The binding site on this RES domain-containing protein, from a Gemmatimonadota bacterium, posed a problem of mixed chemistry. Its largely helical surface set oily side chains beside both acidic and basic ones, so a nanobody had to cover hydrophobic groups while accommodating the neighbouring charges.

Target sequence: MALRTFTDLADVEWQVWDVRPLYRGMANTDLEGGWLVFQSPTEKRRLRPIPPDWESCPPERLYLLSRVAPSADSIAA

Starting nanobody: EVQLVESGGGLVQAGGSLRLSCVASGITLENKVIAWYRQPPGNERDWVATILRGETLYADSVKGRFTVSRDNAKNTLYLQMNSLEPEDTATYYCWDDDRRIWGQGTLVTVSS

The predicted pose of the binder on its target:
Amino acid sequence: MALRTFTDLADVEWQVWDVRPLYRGMANTDLEGGWLVFQSPTEKRRLRPIPPDWESCPPERLYLLSRVAPSADSIAA
Amino acid sequence: EVQLVESGGGLVQAGGSLRLSCVASGITLENKVIAWYRQPPGNERDWVATILRGETLYADSVKGRFTVSRDNAKNTLYLQMNSLEPEDTATYYCWDDDRRIWGQGTLVTVSS
């Protein structure tokens, strides 16, 4: 599990990490790649599947990924 | 006054190509998160592509067929659409993520 950060154009800091759920008896499921979580002080977004280059890509690419990830506001409902 | 004006839409046969333009006024597109969205008839707007400086992202449905680019001198964003399919039929919109402003849209119709 890795953690990255980036700053958006409004000078807001975001944290990004991967989530890989483990299921007994479910090796090689469609959840194997998991998802990324993007978190700011005010919102959370999730992106499936995990982009292969997310750990090594430039911070600007993480920012772009955060903008296309669905908001987690609907998850809180 | 900030405006985004799309153009270049039209009727094209499947397999064809089209280049859309989004001209900005009142803002500079350089160093902004700018995106293309599309709204198929009777459906919600779907994300197509986004650009920030040298970084680009594409929806899976358009990867390899569509290319977003920017001309800073003309303050214009382009969407080159190749290998068009009937499912690409939609009104295409330019989106400024910072100011949260939509353009007026340009209609693309792809006939089979």

All structures and binding outcomes here were computed, not measured. Residues are numbered sequentially along each chain, without an antibody numbering scheme. Every mutation was made in the nanobody, on the best design so far, called the parent sequence.

## Variant 1: D98E

Asp98, in CDR3, had no steady contact with the target. With D98E, the complex was predicted to hold about as before. Glu98 made no lasting contact either, so the extra length apparently offered nothing. The parent sequence was kept.

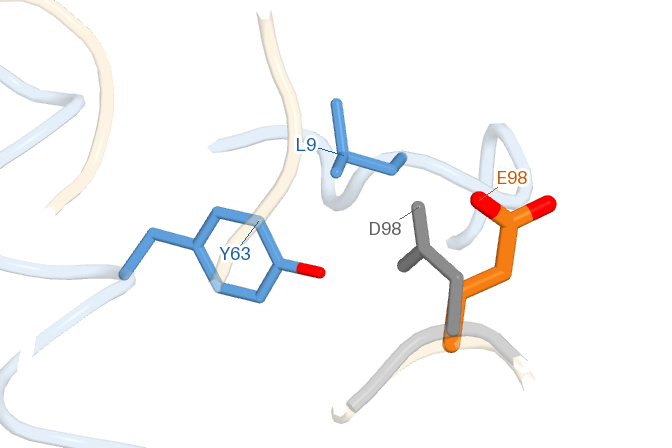
D98E near target Leu9 and Tyr63, with the old side chain gray, the new one orange and target residues blue. Here and below, any dashes link polar atoms that lie close in one sampled model; the discussion ignores those that don't recur across predictions.

## Variant 2: L52I/R53S/L57I

In CDR2, Leu52 lay against target Glu60, Tyr63 and Leu64, Arg53 formed a salt bridge with Glu60, and Leu57 covered Arg61, Leu64 and Leu65. The variant was predicted to bind less avidly than the parent sequence. No reliable pose emerged. Serine could not have kept the salt bridge, but the three effects were inseparable.

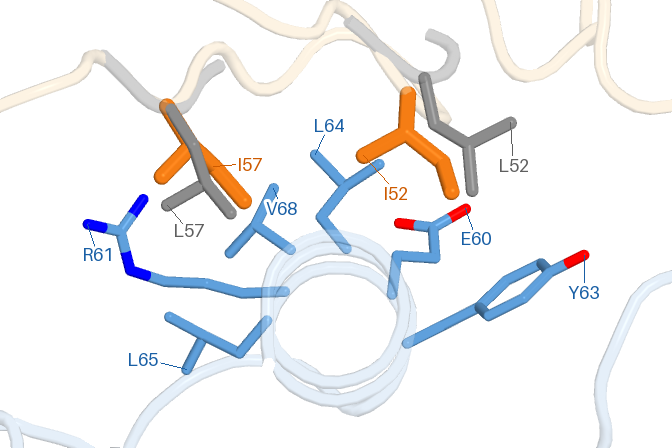
L57I and L52I, overlaid on the parent's pose, beside target Glu60, Tyr63, Leu64 and Leu65.

## Variant 3: L52F/L57A/R100Y

This variant changed both CDR2 leucines and CDR3's Arg100, whose positive charge sat close to target Arg67. Binding was expected to decrease, and the pose was uncertain. Packing lost by shortening Leu57 may have outweighed any relief of repulsion.

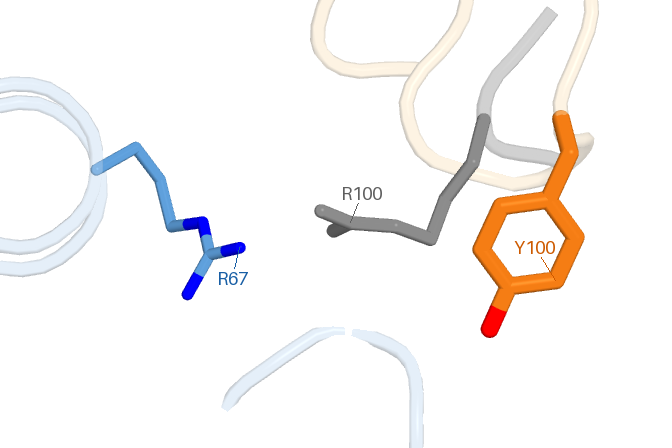
R100Y, overlaid on the parent's pose, beside target Arg67.

## Variant 4: L52W

Here Leu52 alone was replaced, where it met target Glu60, Tyr63 and Leu64. Owing to L52W, the modelled complex weakened. It had no dependable pose, perhaps because the double ring was too bulky for this spot.

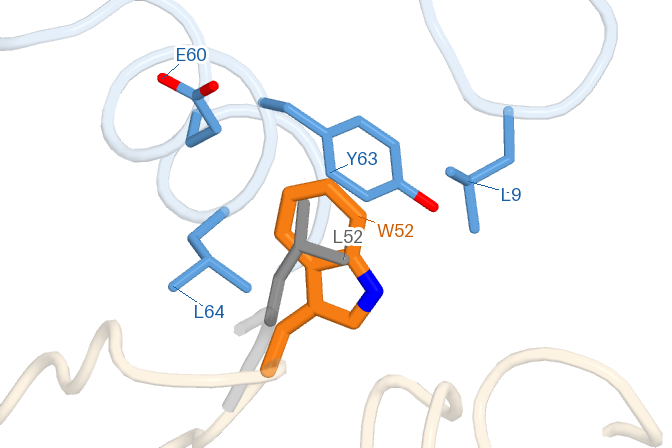
L52W beside target Leu9, Glu60, Tyr63 and Leu64.

## Variant 5: I34M/E55L/D98N

Ile34 in CDR1 and Asp98 had no steady target contacts, while CDR2's Glu55 touched Glu60 and formed a salt bridge with Arg61. The variant was predicted to bind about as well as the parent sequence, which stayed in place. Leu55 touched both target residues without the bridge, suggesting that the charge was dispensable. Elsewhere, binder Thr50 gained contact with Val68, Leu52 lost Leu64, and Thr56 lost its backbone hydrogen bond to Arg61.

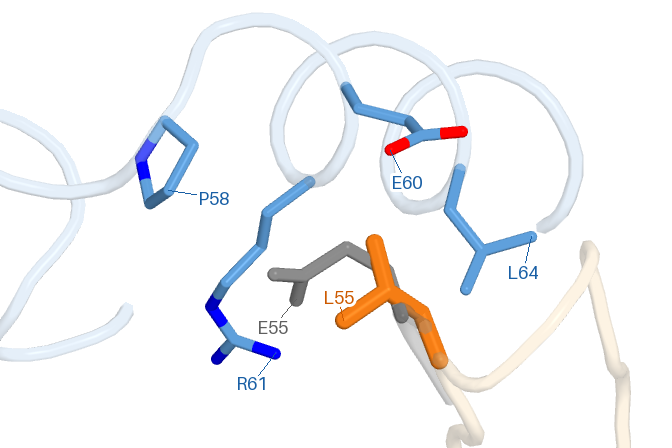
E55L beside target Pro58, Glu60, Arg61 and Leu64.

## Variant 6: T50W

Thr50, in CDR2, only grazed target Leu64 and Val68. Binding was expected to increase greatly with T50W, and this variant became the parent sequence. Trp50 rested on Leu64, Arg67 and Val68, although binder Val33 lost contact with Leu64. The indole ring probably filled space that threonine had left open, covering two hydrophobic side chains and part of the arginine.

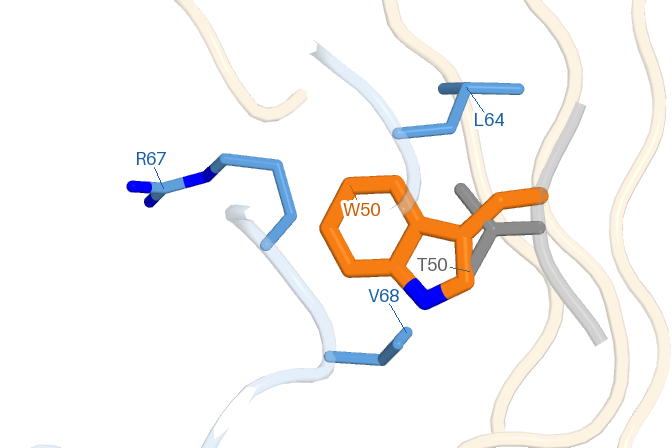
T50W beside target Leu64, Arg67 and Val68.

## Variant 7: L29I/W50T/D98E

Leu29 in CDR1 had no steady contact, Trp50 covered target Leu64, Arg67 and Val68, and Asp98 brushed Leu9. Together, these mutations greatly weakened the predicted complex. Thr50 retained only Leu64, and Ile29 and Glu98 held no contacts. Binder Val33 and Asp97 gained packing on Arg67, but the missing tryptophan likely mattered more, mirroring variant 6.

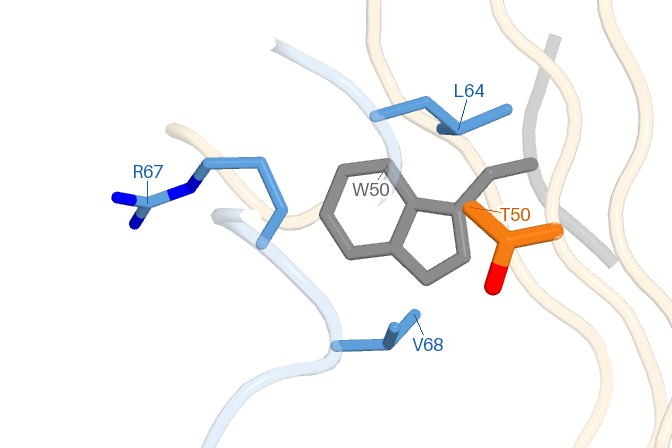
W50T beside target Leu64, Arg67 and Val68.

## Variant 8: G54S/E55I/L57I

Within CDR2, Gly54 had no steady contact. Glu55 met target Pro58, Glu60 and Arg61, bridging to the last, and Leu57 lay on Leu64, Leu65 and Val68. The variant was predicted to bind more avidly and became the parent sequence, carrying Trp50 forward.

Both isoleucines kept their predecessors' packing partners, while Ser54 made no steady contact. Binder Asp97 gained packing on Arg67, and both polar links to Arg61, from positions 55 and 56, disappeared. Removing an acid beside Glu60 may have helped, but no single mutation could be credited.

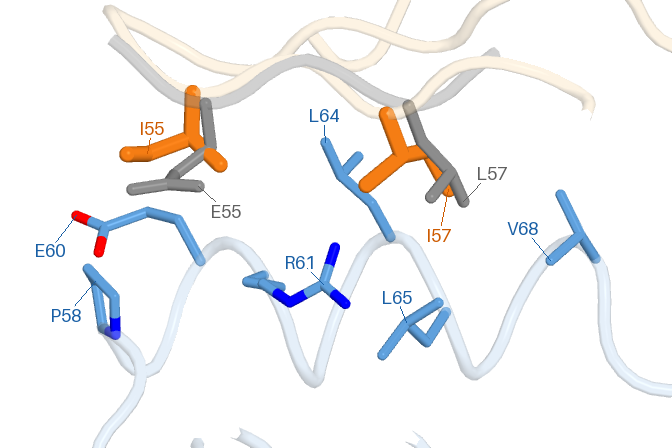
E55I and L57I beside target Pro58, Glu60, Arg61, Leu64, Leu65 and Val68.

## Variant 9: L52K

Leu52 still sat against target Glu60, Tyr63 and Leu64. With lysine there, binding was expected to fall sharply. No convincing pose was found. Burying a charge against Tyr63 and Leu64 plausibly cost more than any attraction to Glu60 could repay.

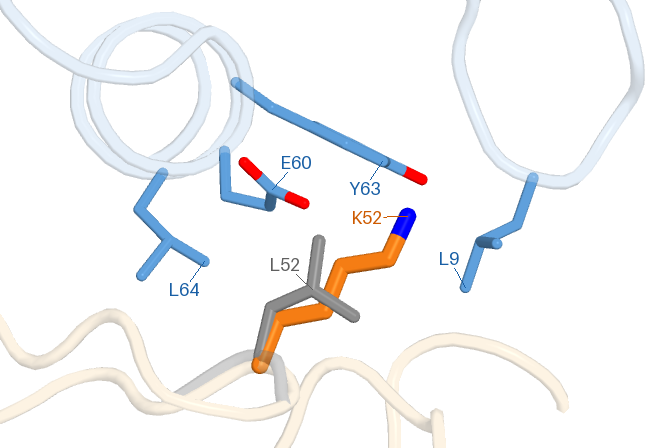
L52K, overlaid on the parent's pose, beside target Leu9, Glu60, Tyr63 and Leu64.

## Variant 10: I57F

Ile57 covered target Leu64, Leu65 and Val68. Owing to I57F, the modelled complex became much weaker and lacked a reliable pose. Since leucine and isoleucine had both fitted, the rigid, larger ring was probably the wrong shape.

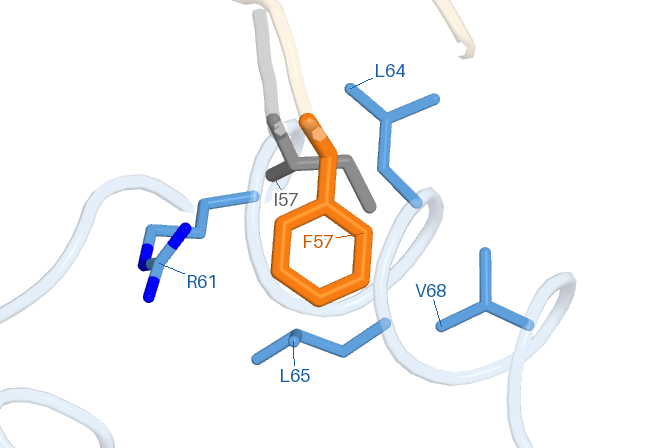
I57F beside target Arg61, Leu64, Leu65 and Val68.

## Variant 11: D97N

Asp97, in CDR3, pressed against target Arg67 and formed a salt bridge with it. The D97N variant was predicted to bind far less avidly. The pose shifted, leaving Asn97 just brushing Tyr63. Asparagine is nearly the same size as aspartate, so the result pointed to the lost negative charge.

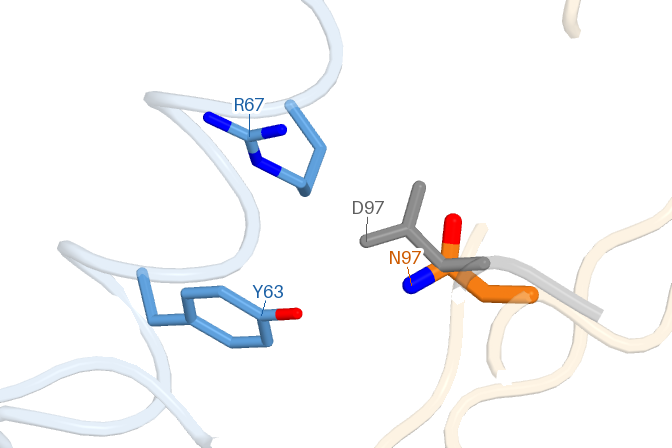
D97N near target Tyr63 and Arg67.

## Variant 12: L52F

Leu52's packing on target Glu60, Tyr63 and Leu64 was next tested with phenylalanine alone. Binding was expected to stay level, and the parent sequence was retained. Phe52 kept those partners and reached Leu9, while binder Arg53 added packing on Glu60 and Ile55 on Leu64. A single ring seemed to fit, though the contacts did not explain the absence of a gain.

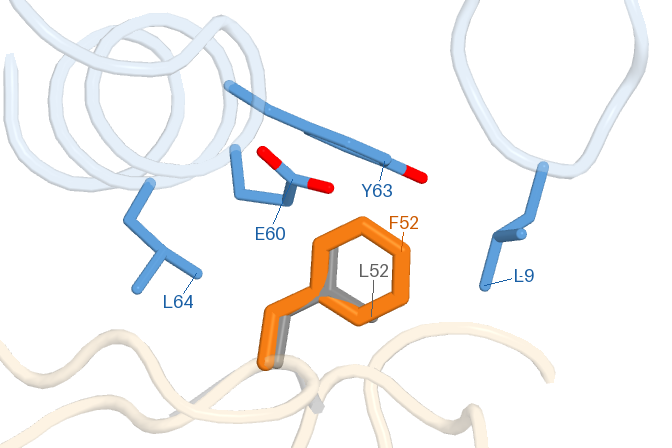
L52F beside target Leu9, Glu60, Tyr63 and Leu64.

## Variant 13: I55F/I57L/D97T

Ile55 touched target Pro58, Glu60 and Arg61, Ile57 covered Leu64, Leu65 and Val68, and Asp97 paired with Arg67. These mutations left the predicted complex far weaker. Leu57 kept its partners, but Phe55 lost Arg61, Thr97 scarcely reached Arg67, and binder Trp50 lost Leu64. Given variant 11, the broken salt bridge was a likely contributor.

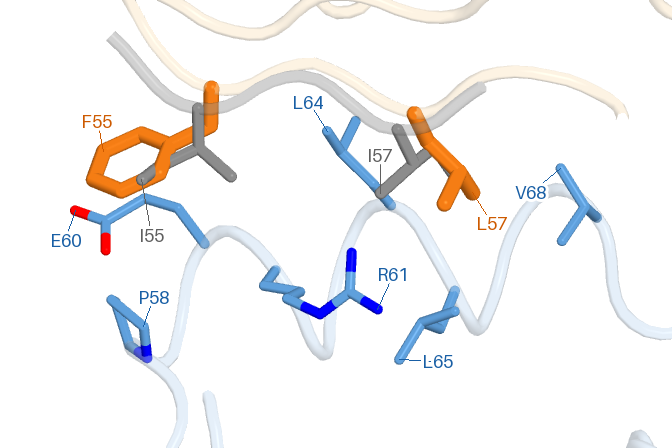
I57L and I55F beside target Pro58, Glu60, Arg61, Leu64, Leu65 and Val68.

## Variant 14: I55N

Ile55 lay across target Pro58, Glu60 and Arg61. The I55N variant was predicted to bind much less avidly. Asn55 hydrogen-bonded to Glu60 and touched Arg61 but left Pro58. Binder Trp50 lost packing on Leu64, Asp97 lost packing on Arg67, and Arg100 came near Arg67's like charge. The new hydrogen bond apparently could not offset these losses.

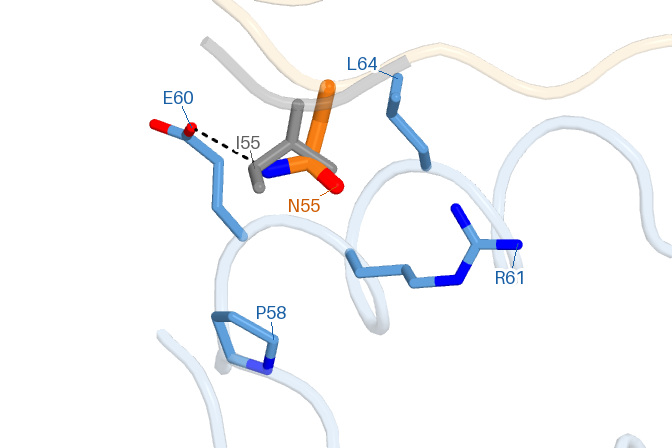
I55N beside target Pro58, Glu60, Arg61 and Leu64.

## Variant 15: R53G/I55M/I57P

Arg53 bridged to target Glu60, while Ile55 and Ile57 covered the surface from Pro58 to Val68. Binding was expected to drop steeply, and no pose was trustworthy. Glycine removed the charge partner and proline may have distorted the backbone, but neither was tested alone.

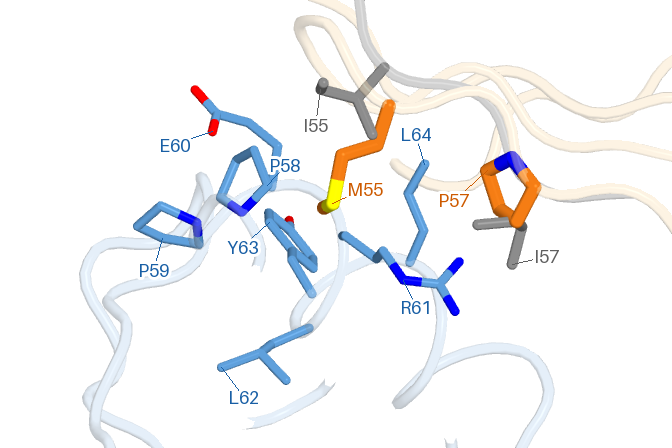
I55M and I57P, overlaid on the parent's pose, beside target Pro58, Glu60, Arg61 and Leu64.

## Variant 16: N31I/V33Y/I55Y

In CDR1, Asn31 grazed target Leu9 and Val33 rested on Tyr63 and Leu64, while Ile55 met Pro58, Glu60 and Arg61. With these three mutations, the modelled complex weakened greatly. Its pose was unresolved, possibly because the two tyrosines crowded the interface.

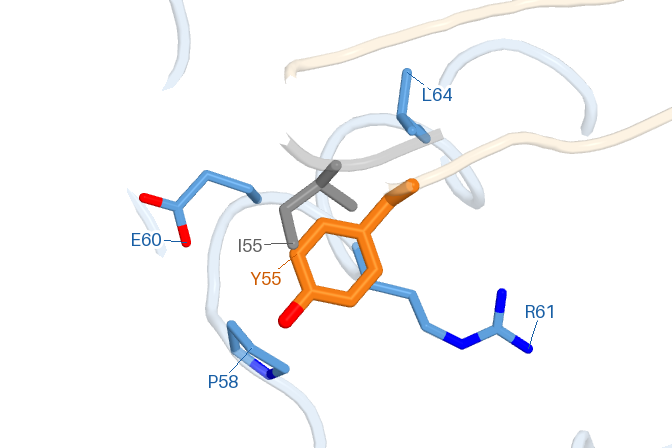
I55Y beside target Pro58, Glu60, Arg61 and Leu64.

## Variant 17: I51K/L52S/T56K

Ile51 and Thr56, in CDR2, only skimmed target Leu64, whereas Leu52 packed against Glu60, Tyr63 and Leu64. The variant was predicted to bind far less avidly. Neither lysine found a steady partner, and Ser52 lost Tyr63. Ser52 and binder Ser54 hydrogen-bonded to Glu60, but Arg53's salt bridge vanished. Trading hydrophobic cover and an ion pair for hydrogen bonds may have contributed.

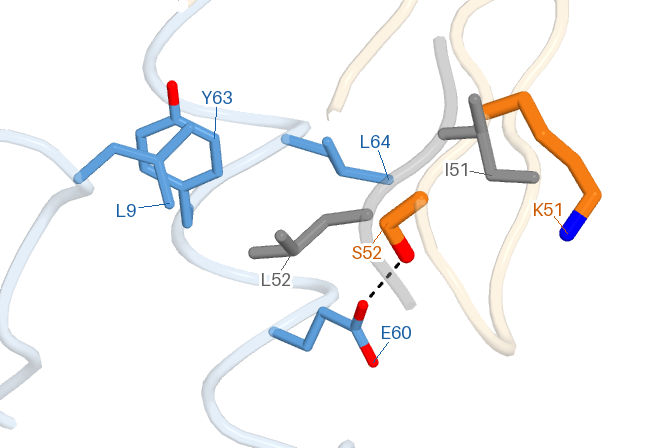
L52S and I51K near target Leu9, Glu60, Tyr63 and Leu64.

## What the predictions favored

The best design was variant 8, carrying T50W/G54S/E55I/L57I. It was predicted to bind far better than the start, with moderate confidence in its interface.

Final nanobody: EVQLVESGGGLVQAGGSLRLSCVASGITLENKVIAWYRQPPGNERDWVAWILRSITIYADSVKGRFTVSRDNAKNTLYLQMNSLEPEDTATYYCWDDDRRIWGQGTLVTVSS

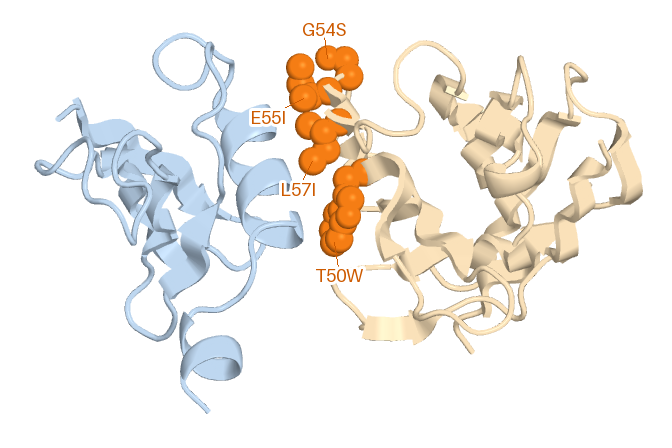
The whole final complex, with the target pale blue, the nanobody pale orange and side chains that differ from the start as orange spheres.

The predictions favored hydrophobic cover over target Tyr63, Leu64, Leu65 and Val68. Tryptophan at binder position 50 gave the clearest gain, flanked by Val33 on Tyr63 and Leu64 and framework Trp47 on Val68. Position 52 suited leucine or phenylalanine, and position 57 a branched aliphatic side chain. Isoleucine served at 55, against Pro58, Glu60 and Arg61.

Two salt bridges bordered this core. Binder Asp97 needed its negative charge opposite target Arg67. Binder Arg53 paired with Glu60, though its value was never isolated, while a bridge to Arg61 appeared optional.

The models argued against tryptophan or lysine at 52, asparagine at 55, phenylalanine at 57 and a neutral residue at 97. They rewarded filling open space and keeping the acid opposite Arg67, whereas extra contacts or hydrogen bonds alone did not ensure better predicted binding.